# Minibinder design against a bacterial MazF family transcriptional regulator

Target sequence: MGTPAAGSVVLVPFPFSDLSQSKRRPAVVLAEAGRGDWILCQITSKAYADSRAVLLTDDDFECGSLRIESHARPAKLFTAHEGLFISEPGVLTAASLKRIRDTVVTVIQGKP

Starting minibinder: HLSEAEELRELAERIKARMERNMAALGITVEMSERNGVYTFRFYRDGRQVMKMALNREDLEELR

Here is the predicted structure of the unmutated complex.
């Protein structure tokens, strides 16, 4: 896997669910947090009714793909060390990254 | 008759146990702390924090 950067979509080990059919989940790298730590945003392919979700299709990728329609979840941020990143299925376009980041800002400001 | 705070802690403990099971094969352990109804989960491998998440009630309920 190459060096992570903002806009990278990476697979990380998924700590949250006994019900998962997969031990890994995609996430969008949003920003450095220092010393190899990054701020990330969860991605899901499940039907998801959160109005803040950001749709991702193949058109949102500068290279690579998730192969299925997915949603970034700007309200579901977490930090992770780059040593946990398993692979990089793709990189978002600058426009798509900006859209996700702008939505994160809206969430942080307490706006719908 | 558990209080709302006690019910949330029990939920958080169950979620922590799931996280530990999911991460065990990777050699990752999980520590949980709470402040003002927000539960922080810290994930360690080889003595180094490798992931951190802060989850409120809504987040914990979603993971139930």
């Amino acid at each position: 896997m190459g060096t992570p950067a903002a806009g990278s979509v990476v697979l990380v080990p998924f700590p949250f669910s006994d019900l998962s059919q997969s031990k890994r989940r995609p996430a969008v790298v949003l920003a450095e947090a220092g010393r190899g730590d990054w701020i990330l945003c969860q991605i899901t392919s499940k039907a998801y009714a959160d109005s803040r979700a950001v749709l991702l299709t193949d058109d949102d990728f500068e290279c690579g793909s998730l192969r299925i329609e997915s949603h970034a979840r700007p309200a579901k941020l977490f930090t992770a060390h780059e040593g946990l990143f398993i692979s990089e299925p793709g990189v978002l376009t600058a426009a798509s990254l900006k859209r996700i980041r702008d939505t994160v800002v809206t969430v942080i400001q307490g706006k719908p | 008759h558990l209080s709302e705070a006690e019910e949330l802690r029990e939920l958080a403990e169950r979620i922590k146990a799931r996280m530990e099971r999911n991460m065990a094969a990777l050699g990752i352990t999980v520590e949980m702390s709470e402040r003002n109804g927000v539960y922080t989960f810290r994930f360690y491998r080889d003595g180094r924090q490798v992931m951190k998440m802060a989850l409120n009630r809504e987040d914990l309920e979603e993971l139930r």

All structures here, and all verdicts on whether a mutation strengthens, weakens or preserves binding, are computed rather than measured.

## 1. Met51Phe and Asp59Glu

The starting design is the first template. Its Met51, on strand 3, rests against target Ala80 and Leu84, while Asp59, on helix 2, forms a salt bridge with target Lys76.

The predicted binding outlook for Met51Phe with Asp59Glu is strongly negative, so the template stays. No reliable bound structure emerges. A rigid ring may fit poorly where flexible methionine sat, though the longer acid could also be responsible.

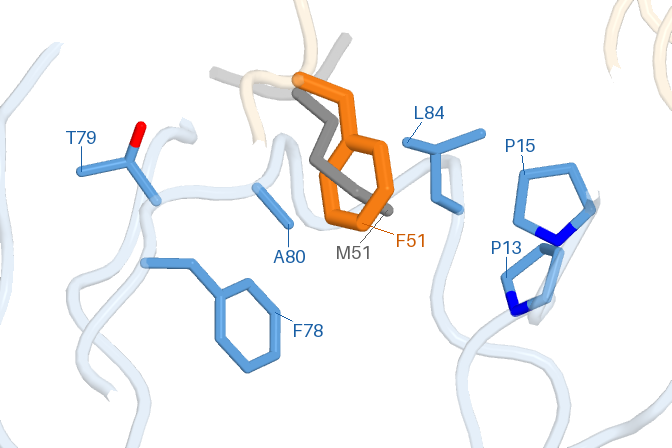
Met51Phe near target Phe78, Ala80 and Leu84, with the old side chain gray, the new one orange and target residues blue. Only one of the repeated predictions is pictured each time, with dashes for its possible hydrogen bonds; the discussion ignores those that don't recur across predictions.

## 2. Met53Val and Leu55Glu

Both positions lie on binder strand 3. Met53 contacts target Pro15, Phe16 and Phe78, and Leu55 only grazes Phe16.

Of the two, the template and this variant, neither is predicted to be the better binder, and the template is kept. Val53 retains Phe16 and Phe78 but loses Pro15. Glu55 gains a salt bridge with target Lys76, while the one between binder Arg21 and target Asp18 disappears. The gains and losses may cancel.

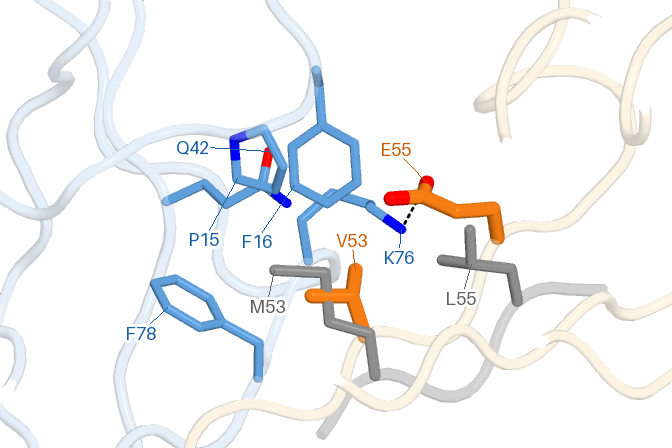
Met53Val and Leu55Glu with target Pro15, Phe16, Lys76 and Phe78.

## 3. Met51Phe and Glu62Asp

Binder Met51 lies against target Ala80 and Leu84. Glu62, on helix 2, pairs with target Arg73.

For this variant, the interface is predicted to bind much worse, and it is set aside. Its placement on the target is uncertain. Phenylalanine may again crowd position 51, and aspartate, one carbon shorter than glutamate, may fall short of Arg73.

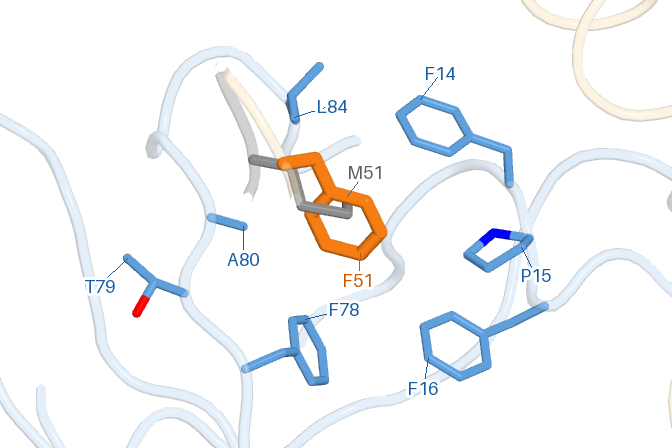
Met51Phe beside target Phe78, Thr79, Ala80 and Leu84.

## 4. Arg18Leu and Glu62Asp

Arg18, on binder helix 1, leans on target Ser17 and Asp18. Binder Glu62 makes the salt bridge to target Arg73.

With Arg18Leu and Glu62Asp, the binder is expected to hold the target less firmly, and neither is kept. The complex cannot be modelled with confidence. Leucine is plausibly a poor neighbor for these polar target residues, and the shortened acid may add to the loss.

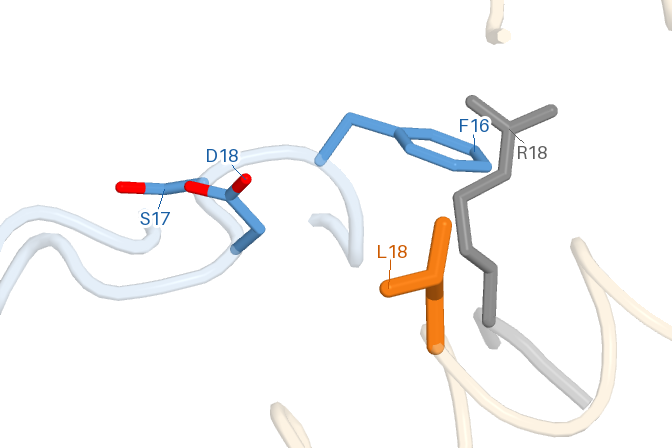
Arg18Leu next to target Phe16, Ser17 and Asp18.

## 5. Leu55Met and Leu63Ala

Both binder leucines meet target Phe16: Leu55 lightly from strand 3, and Leu63 more fully from helix 2.

The predicted binding outlook for Leu55Met with Leu63Ala is strongly positive, and this variant becomes the template. Met55 now sits against Phe16, Ala63 still touches it, and binder Met53 additionally reaches target Phe14. The Arg21 salt bridge to target Asp18 is lost, as is the hydrogen bond from binder Asn22 to the target Ser17 backbone.

A flexible methionine paired with a small alanine may let the Phe16 ring settle more snugly, outweighing those polar losses. Neither mutation can be credited alone.

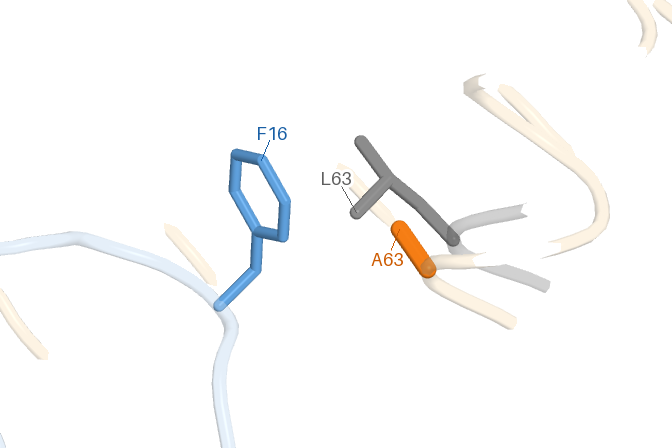
Leu63Ala beside target Phe16.

## 6. Met53Pro and Asp59Glu

In the new template, Met53 touches target Phe14, Pro15, Phe16 and Phe78. Binder Asp59 still pairs with target Lys76.

Of the two, the template is predicted to be by far the better binder, and it remains. The variant has no dependable bound arrangement. Proline lacks a backbone NH and suits β-strands poorly, so it probably distorts strand 3 while giving up methionine's reach. The share due to Asp59Glu is unknown.

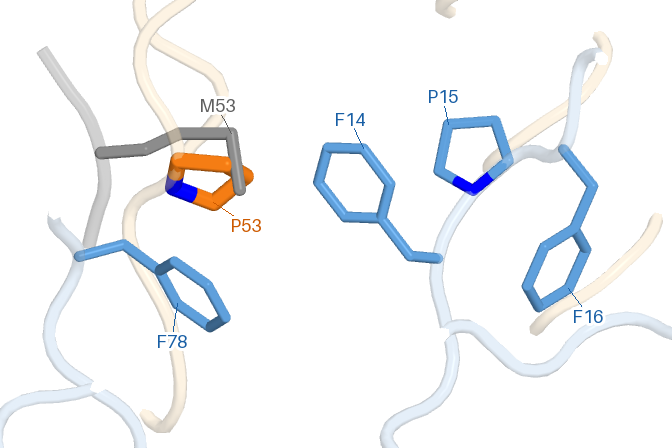
Met53Pro among target Phe14, Pro15, Phe16 and Phe78.

## 7. Val50Ile and Met53Thr

Binder Val50 hydrogen-bonds backbone to backbone with target His81 and nestles against His81 and Leu84. Met53 covers target Phe14 to Phe16 and Phe78.

For this variant, the interface is predicted to bind far worse, so both mutations are dropped. The model settles on no convincing complex. Isoleucine is a conservative change, which makes the short, polar threonine in an aromatic patch the likelier cause.

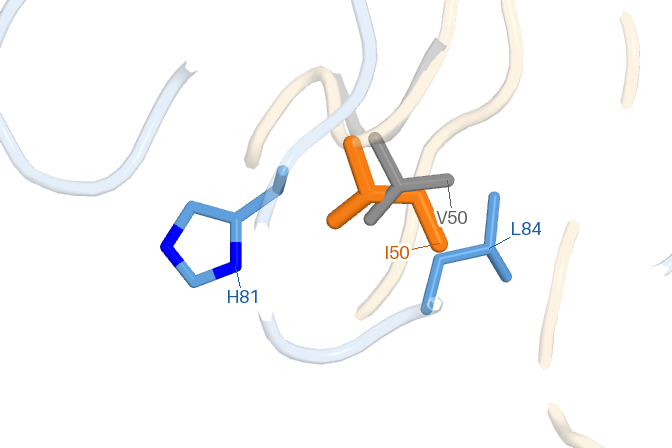
Val50Ile beside target His81 and Leu84.

## 8. Asn22Val and Asp59Thr

Asn22, on binder helix 1, donates a hydrogen bond to the backbone of target Pro15. Binder Asp59 offers its negative charge to target Lys76.

With Asn22Val and Asp59Thr, the binder is expected to hold the target much less firmly, and the template stands. Val22 touches Pro15, but its side chain cannot hydrogen-bond. Thr59 reaches Lys76 through a neutral hydrogen bond in place of the salt bridge. Keeping the same partners seems insufficient when the chemistry changes.

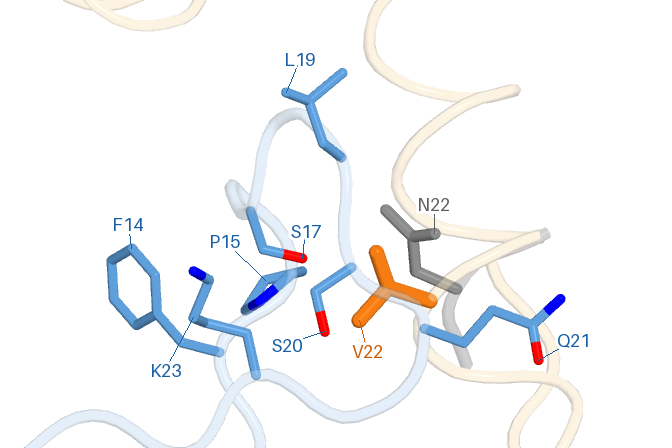
Asn22Val near target Phe14, Pro15, Ser17 and Lys23.

## 9. Asn22His and Lys52Asn

Binder Asn22 hydrogen-bonds to the target Pro15 backbone. Lys52, on strand 3, pairs its own backbone with that of target Thr79.

The predicted binding outlook for Asn22His with Lys52Asn is strongly negative, and the variant is discarded. Its binding mode is unresolved. Histidine may not reproduce asparagine's hydrogen-bond geometry, and asparagine at 52 favors strands less than lysine does.

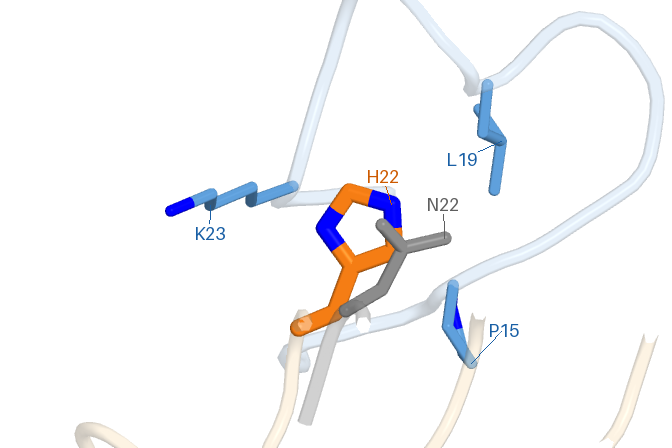
Asn22His with target Pro15, Leu19 and Lys23.

## 10. Leu26Met and Met51Phe

Leu26, on binder helix 1, rests on target Pro13. In the current template, Met51 contacts target Phe78 as well as Ala80 and Leu84.

Of the two, the template is the much better predicted binder and is retained. No trustworthy complex is obtained for the variant. Met51Phe has now fared badly with three different partners, which suggests that the ring fits poorly, although it is never tested alone.

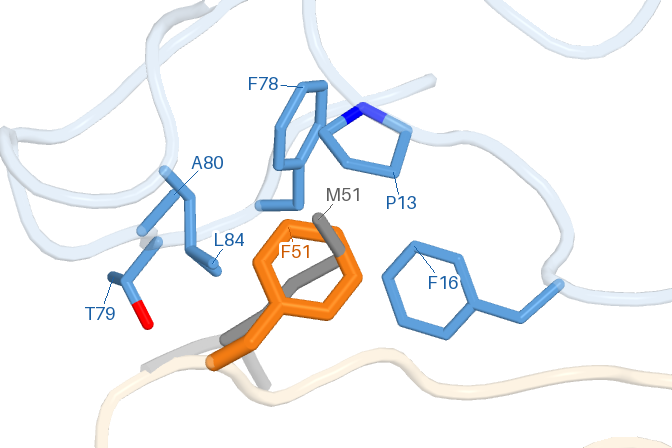
Met51Phe with target Pro13, Phe78, Ala80 and Leu84.

## 11. Met51Ala and Glu62Ala

Binder Met51 spans target Phe78, Ala80 and Leu84. Glu62 now forms salt bridges with both target Arg73 and Lys76.

For this variant, the interface is predicted to bind much worse, leaving the template unchanged. The binder cannot be placed reliably. Cutting both side chains to a methyl group presumably leaves a hydrophobic gap at one site and removes charge attraction at the other.

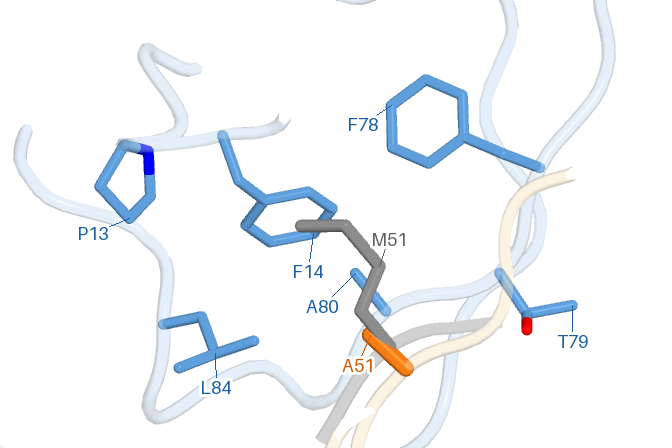
Met51Ala facing target Phe78, Ala80 and Leu84.

## 12. Asn22Gln and Val50Ser

Binder Asn22 bonds to the target Pro15 backbone, while Val50 pairs with the target His81 backbone and contacts His81 and Leu84.

With Asn22Gln and Val50Ser, the binder is expected to hold the target far less firmly, and neither goes forward. The bound geometry is in doubt. Glutamine keeps the amide but may overshoot its partner, and serine gives up valine's nonpolar surface and strand preference.

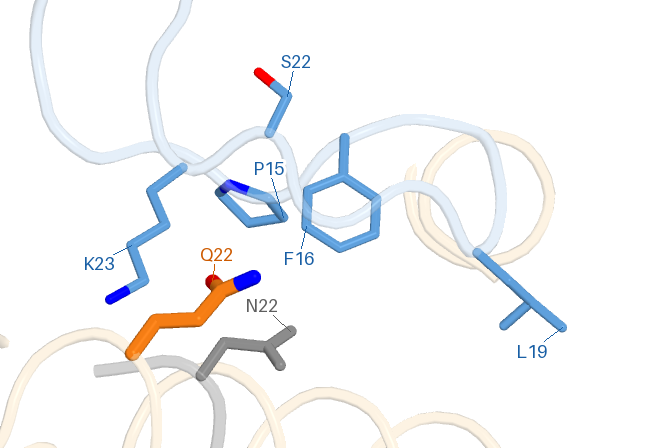
Asn22Gln near target Pro15, Phe16 and Lys23.

## 13. Phe43Tyr and Lys52Tyr

Phe43, on binder strand 2, lies against target Pro15. Binder Lys52 makes the backbone hydrogen bond with target Thr79.

The predicted binding outlook for Phe43Tyr with Lys52Tyr is strongly negative, so the template holds. Both tyrosines keep the old interactions, and binder Asn22 even gains contact with target Lys23. The contacts do not explain the loss, though burying the Tyr43 hydroxyl could be costly.

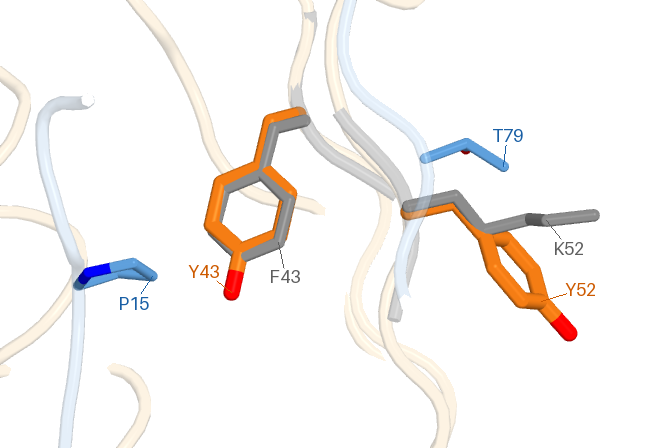
Lys52Tyr and Phe43Tyr with target Thr79 and Pro15.

## 14. Lys52Ser and Met53Asp

These residues are neighbors on binder strand 3. Lys52 pairs with the target Thr79 backbone, and Met53 contacts target Phe14, Pro15, Phe16 and Phe78.

Of the two, the template is predicted to bind far better, and it stays. The variant yields no credible docked structure. Aspartate would bring a charge into a nonpolar patch, probably at a large cost in shedding water, and serine may loosen the strand.

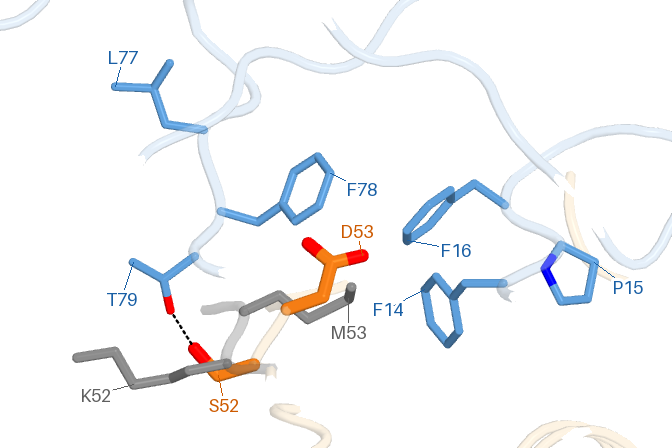
Met53Asp and Lys52Ser with target Phe14, Pro15, Phe16, Phe78 and Thr79.

## 15. Glu62Met and Ala63Gly

On binder helix 2, Glu62 pairs with target Arg73 and Lys76, and Ala63 touches target Phe16.

For this variant, the interface is predicted to bind far worse, and it is not adopted. Met62 finds no lasting partner, and Gly63 only brushes target Phe16 and Ser17. Binder Asn22 loses its hydrogen bond to Pro15, Met23 loses contact with Pro15, and Met53 loses Phe14. Removing the charge and adding a helix-weakening glycine may shift the whole binder.

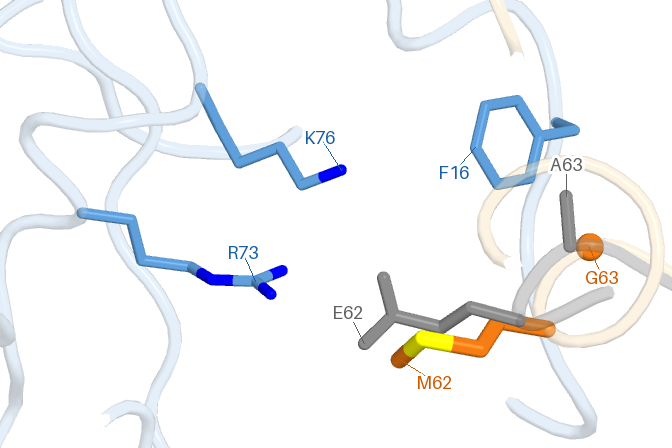
Glu62Met and Ala63Gly with target Phe16, Arg73 and Lys76.

## 16. Phe43Leu and Met53Val

Binder Phe43 and Met53 both contact target Pro15, and Met53 also reaches Phe14, Phe16 and Phe78.

With Phe43Leu and Met53Val, the binder is expected to hold the target much less firmly, so the template is kept. Leu43 makes no consistent contact, and Val53 retains only Phe16 and Phe78. Met53Val was tolerated in variant 2, with a different partner and template, so shortening both side chains at Pro15 may be the problem here.

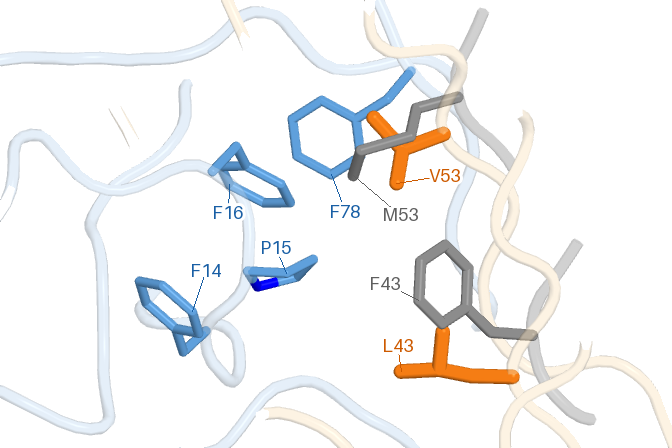
Met53Val and Phe43Leu around target Phe14, Pro15, Phe16 and Phe78.

## 17. Phe43His and Glu62Asp

Binder Phe43 covers target Pro15, and Glu62 bridges target Arg73 and Lys76.

The predicted binding outlook for Phe43His with Glu62Asp is strongly negative, and neither is carried forward. No well-defined complex results. Histidine's smaller, polar ring is probably a poorer match for proline. Glu62Asp has also accompanied a predicted loss in each appearance, consistent with a need for glutamate's length.

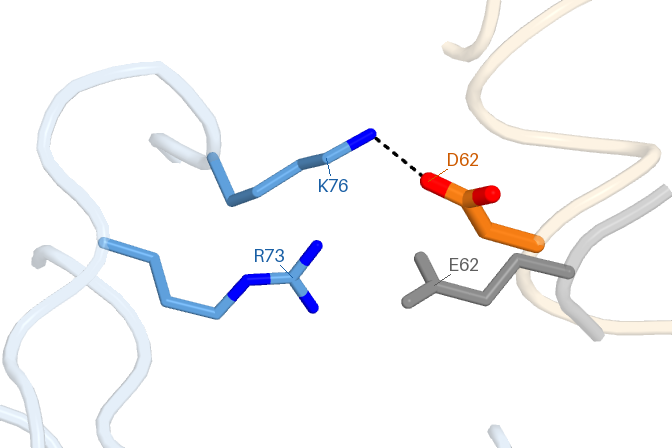
Glu62Asp opposite target Arg73 and Lys76.

## 18. Met23Phe and Lys52Thr

Met23, on binder helix 1, contacts target Pro13 and Pro15. Binder Lys52 pairs with the target Thr79 backbone.

Of the two, the template is by a wide margin the better predicted binder, and it remains. The variant's position on the target is unclear. Threonine generally suits strands, so suspicion falls on the bulky phenylalanine, although every variant replacing Lys52 has fared badly.

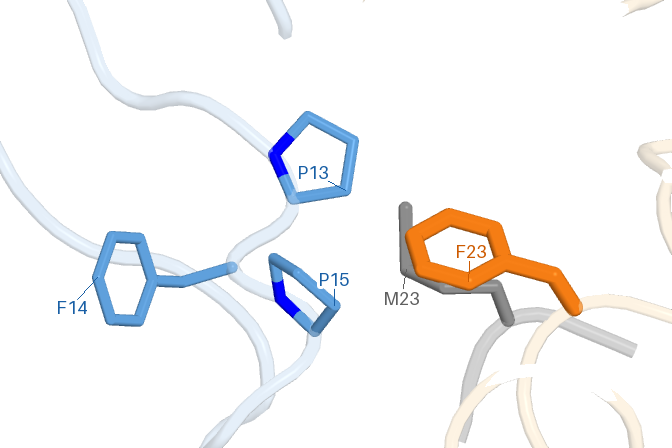
Met23Phe beside target Pro13, Phe14 and Pro15.

## 19. Ala54Val and Glu58Ala

Neither Ala54, on binder strand 3, nor Glu58, on helix 2, is in regular contact with the target.

For this variant, the interface is predicted to bind better, and it becomes the template. The new residues make no persistent contact either, so the contacts do not explain the gain. Valine favors strands and alanine favors helices, so the pair may steady the binder's fold.

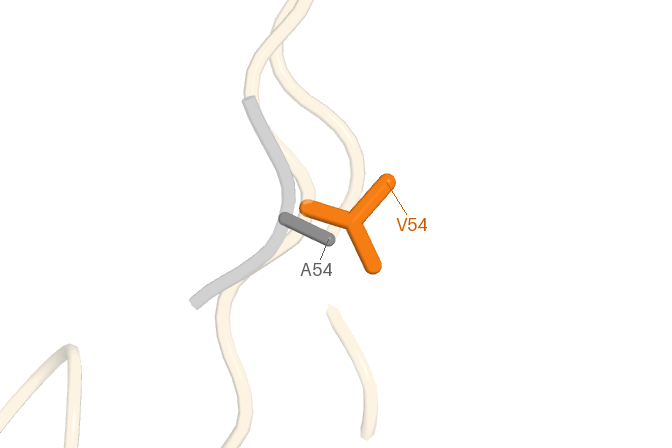
Ala54Val, with no target residue close enough to be drawn.

## What the target wants from a binder

The best design is variant 19, carrying Ala54Val, Leu55Met, Glu58Ala and Leu63Ala. Its interface is modelled with confidence, and it is predicted to bind far better than the starting design.

Final sequence: HLSEAEELRELAERIKARMERNMAALGITVEMSERNGVYTFRFYRDGRQVMKMVMNRADLEEAR

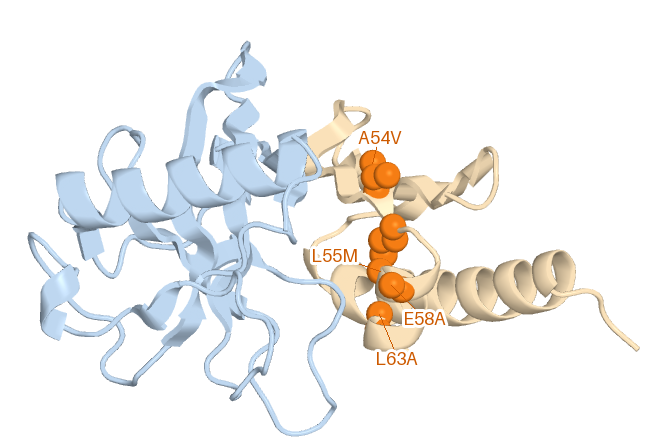
The whole final complex, with the target pale blue, the binder pale orange and side chains that differ from the start as orange spheres.

The predictions favor close nonpolar cover of the target's Pro13 to Phe16 stretch. Binder Met19, Met23, Leu26, Phe43 and Met53 supply it, with Met55 and the small Ala63 meeting Phe16. Asn22 adds a hydrogen bond to the Pro15 backbone, and no variant replacing it does well.

They also favor an intact strand 3, where binder Val50 and Lys52 pair with the backbones of target His81 and Thr79, and flexible Met51 lies across Phe78, Ala80 and Leu84. Binder Arg45 adds a hydrogen bond to the target Gly83 backbone. On helix 2, the preferred acids are Asp59 facing target Lys76 and Glu62 facing Arg73 and Lys76. The salt bridge to target Asp18 appears dispensable.

The predictions disfavor phenylalanine or alanine at binder position 51, polar residues or proline at 53, replacing Phe43 or Lys52, glycine at 63, and resizing or neutralizing the acids at 59 and 62. Because mutations always come in pairs, these single-position preferences remain inferences.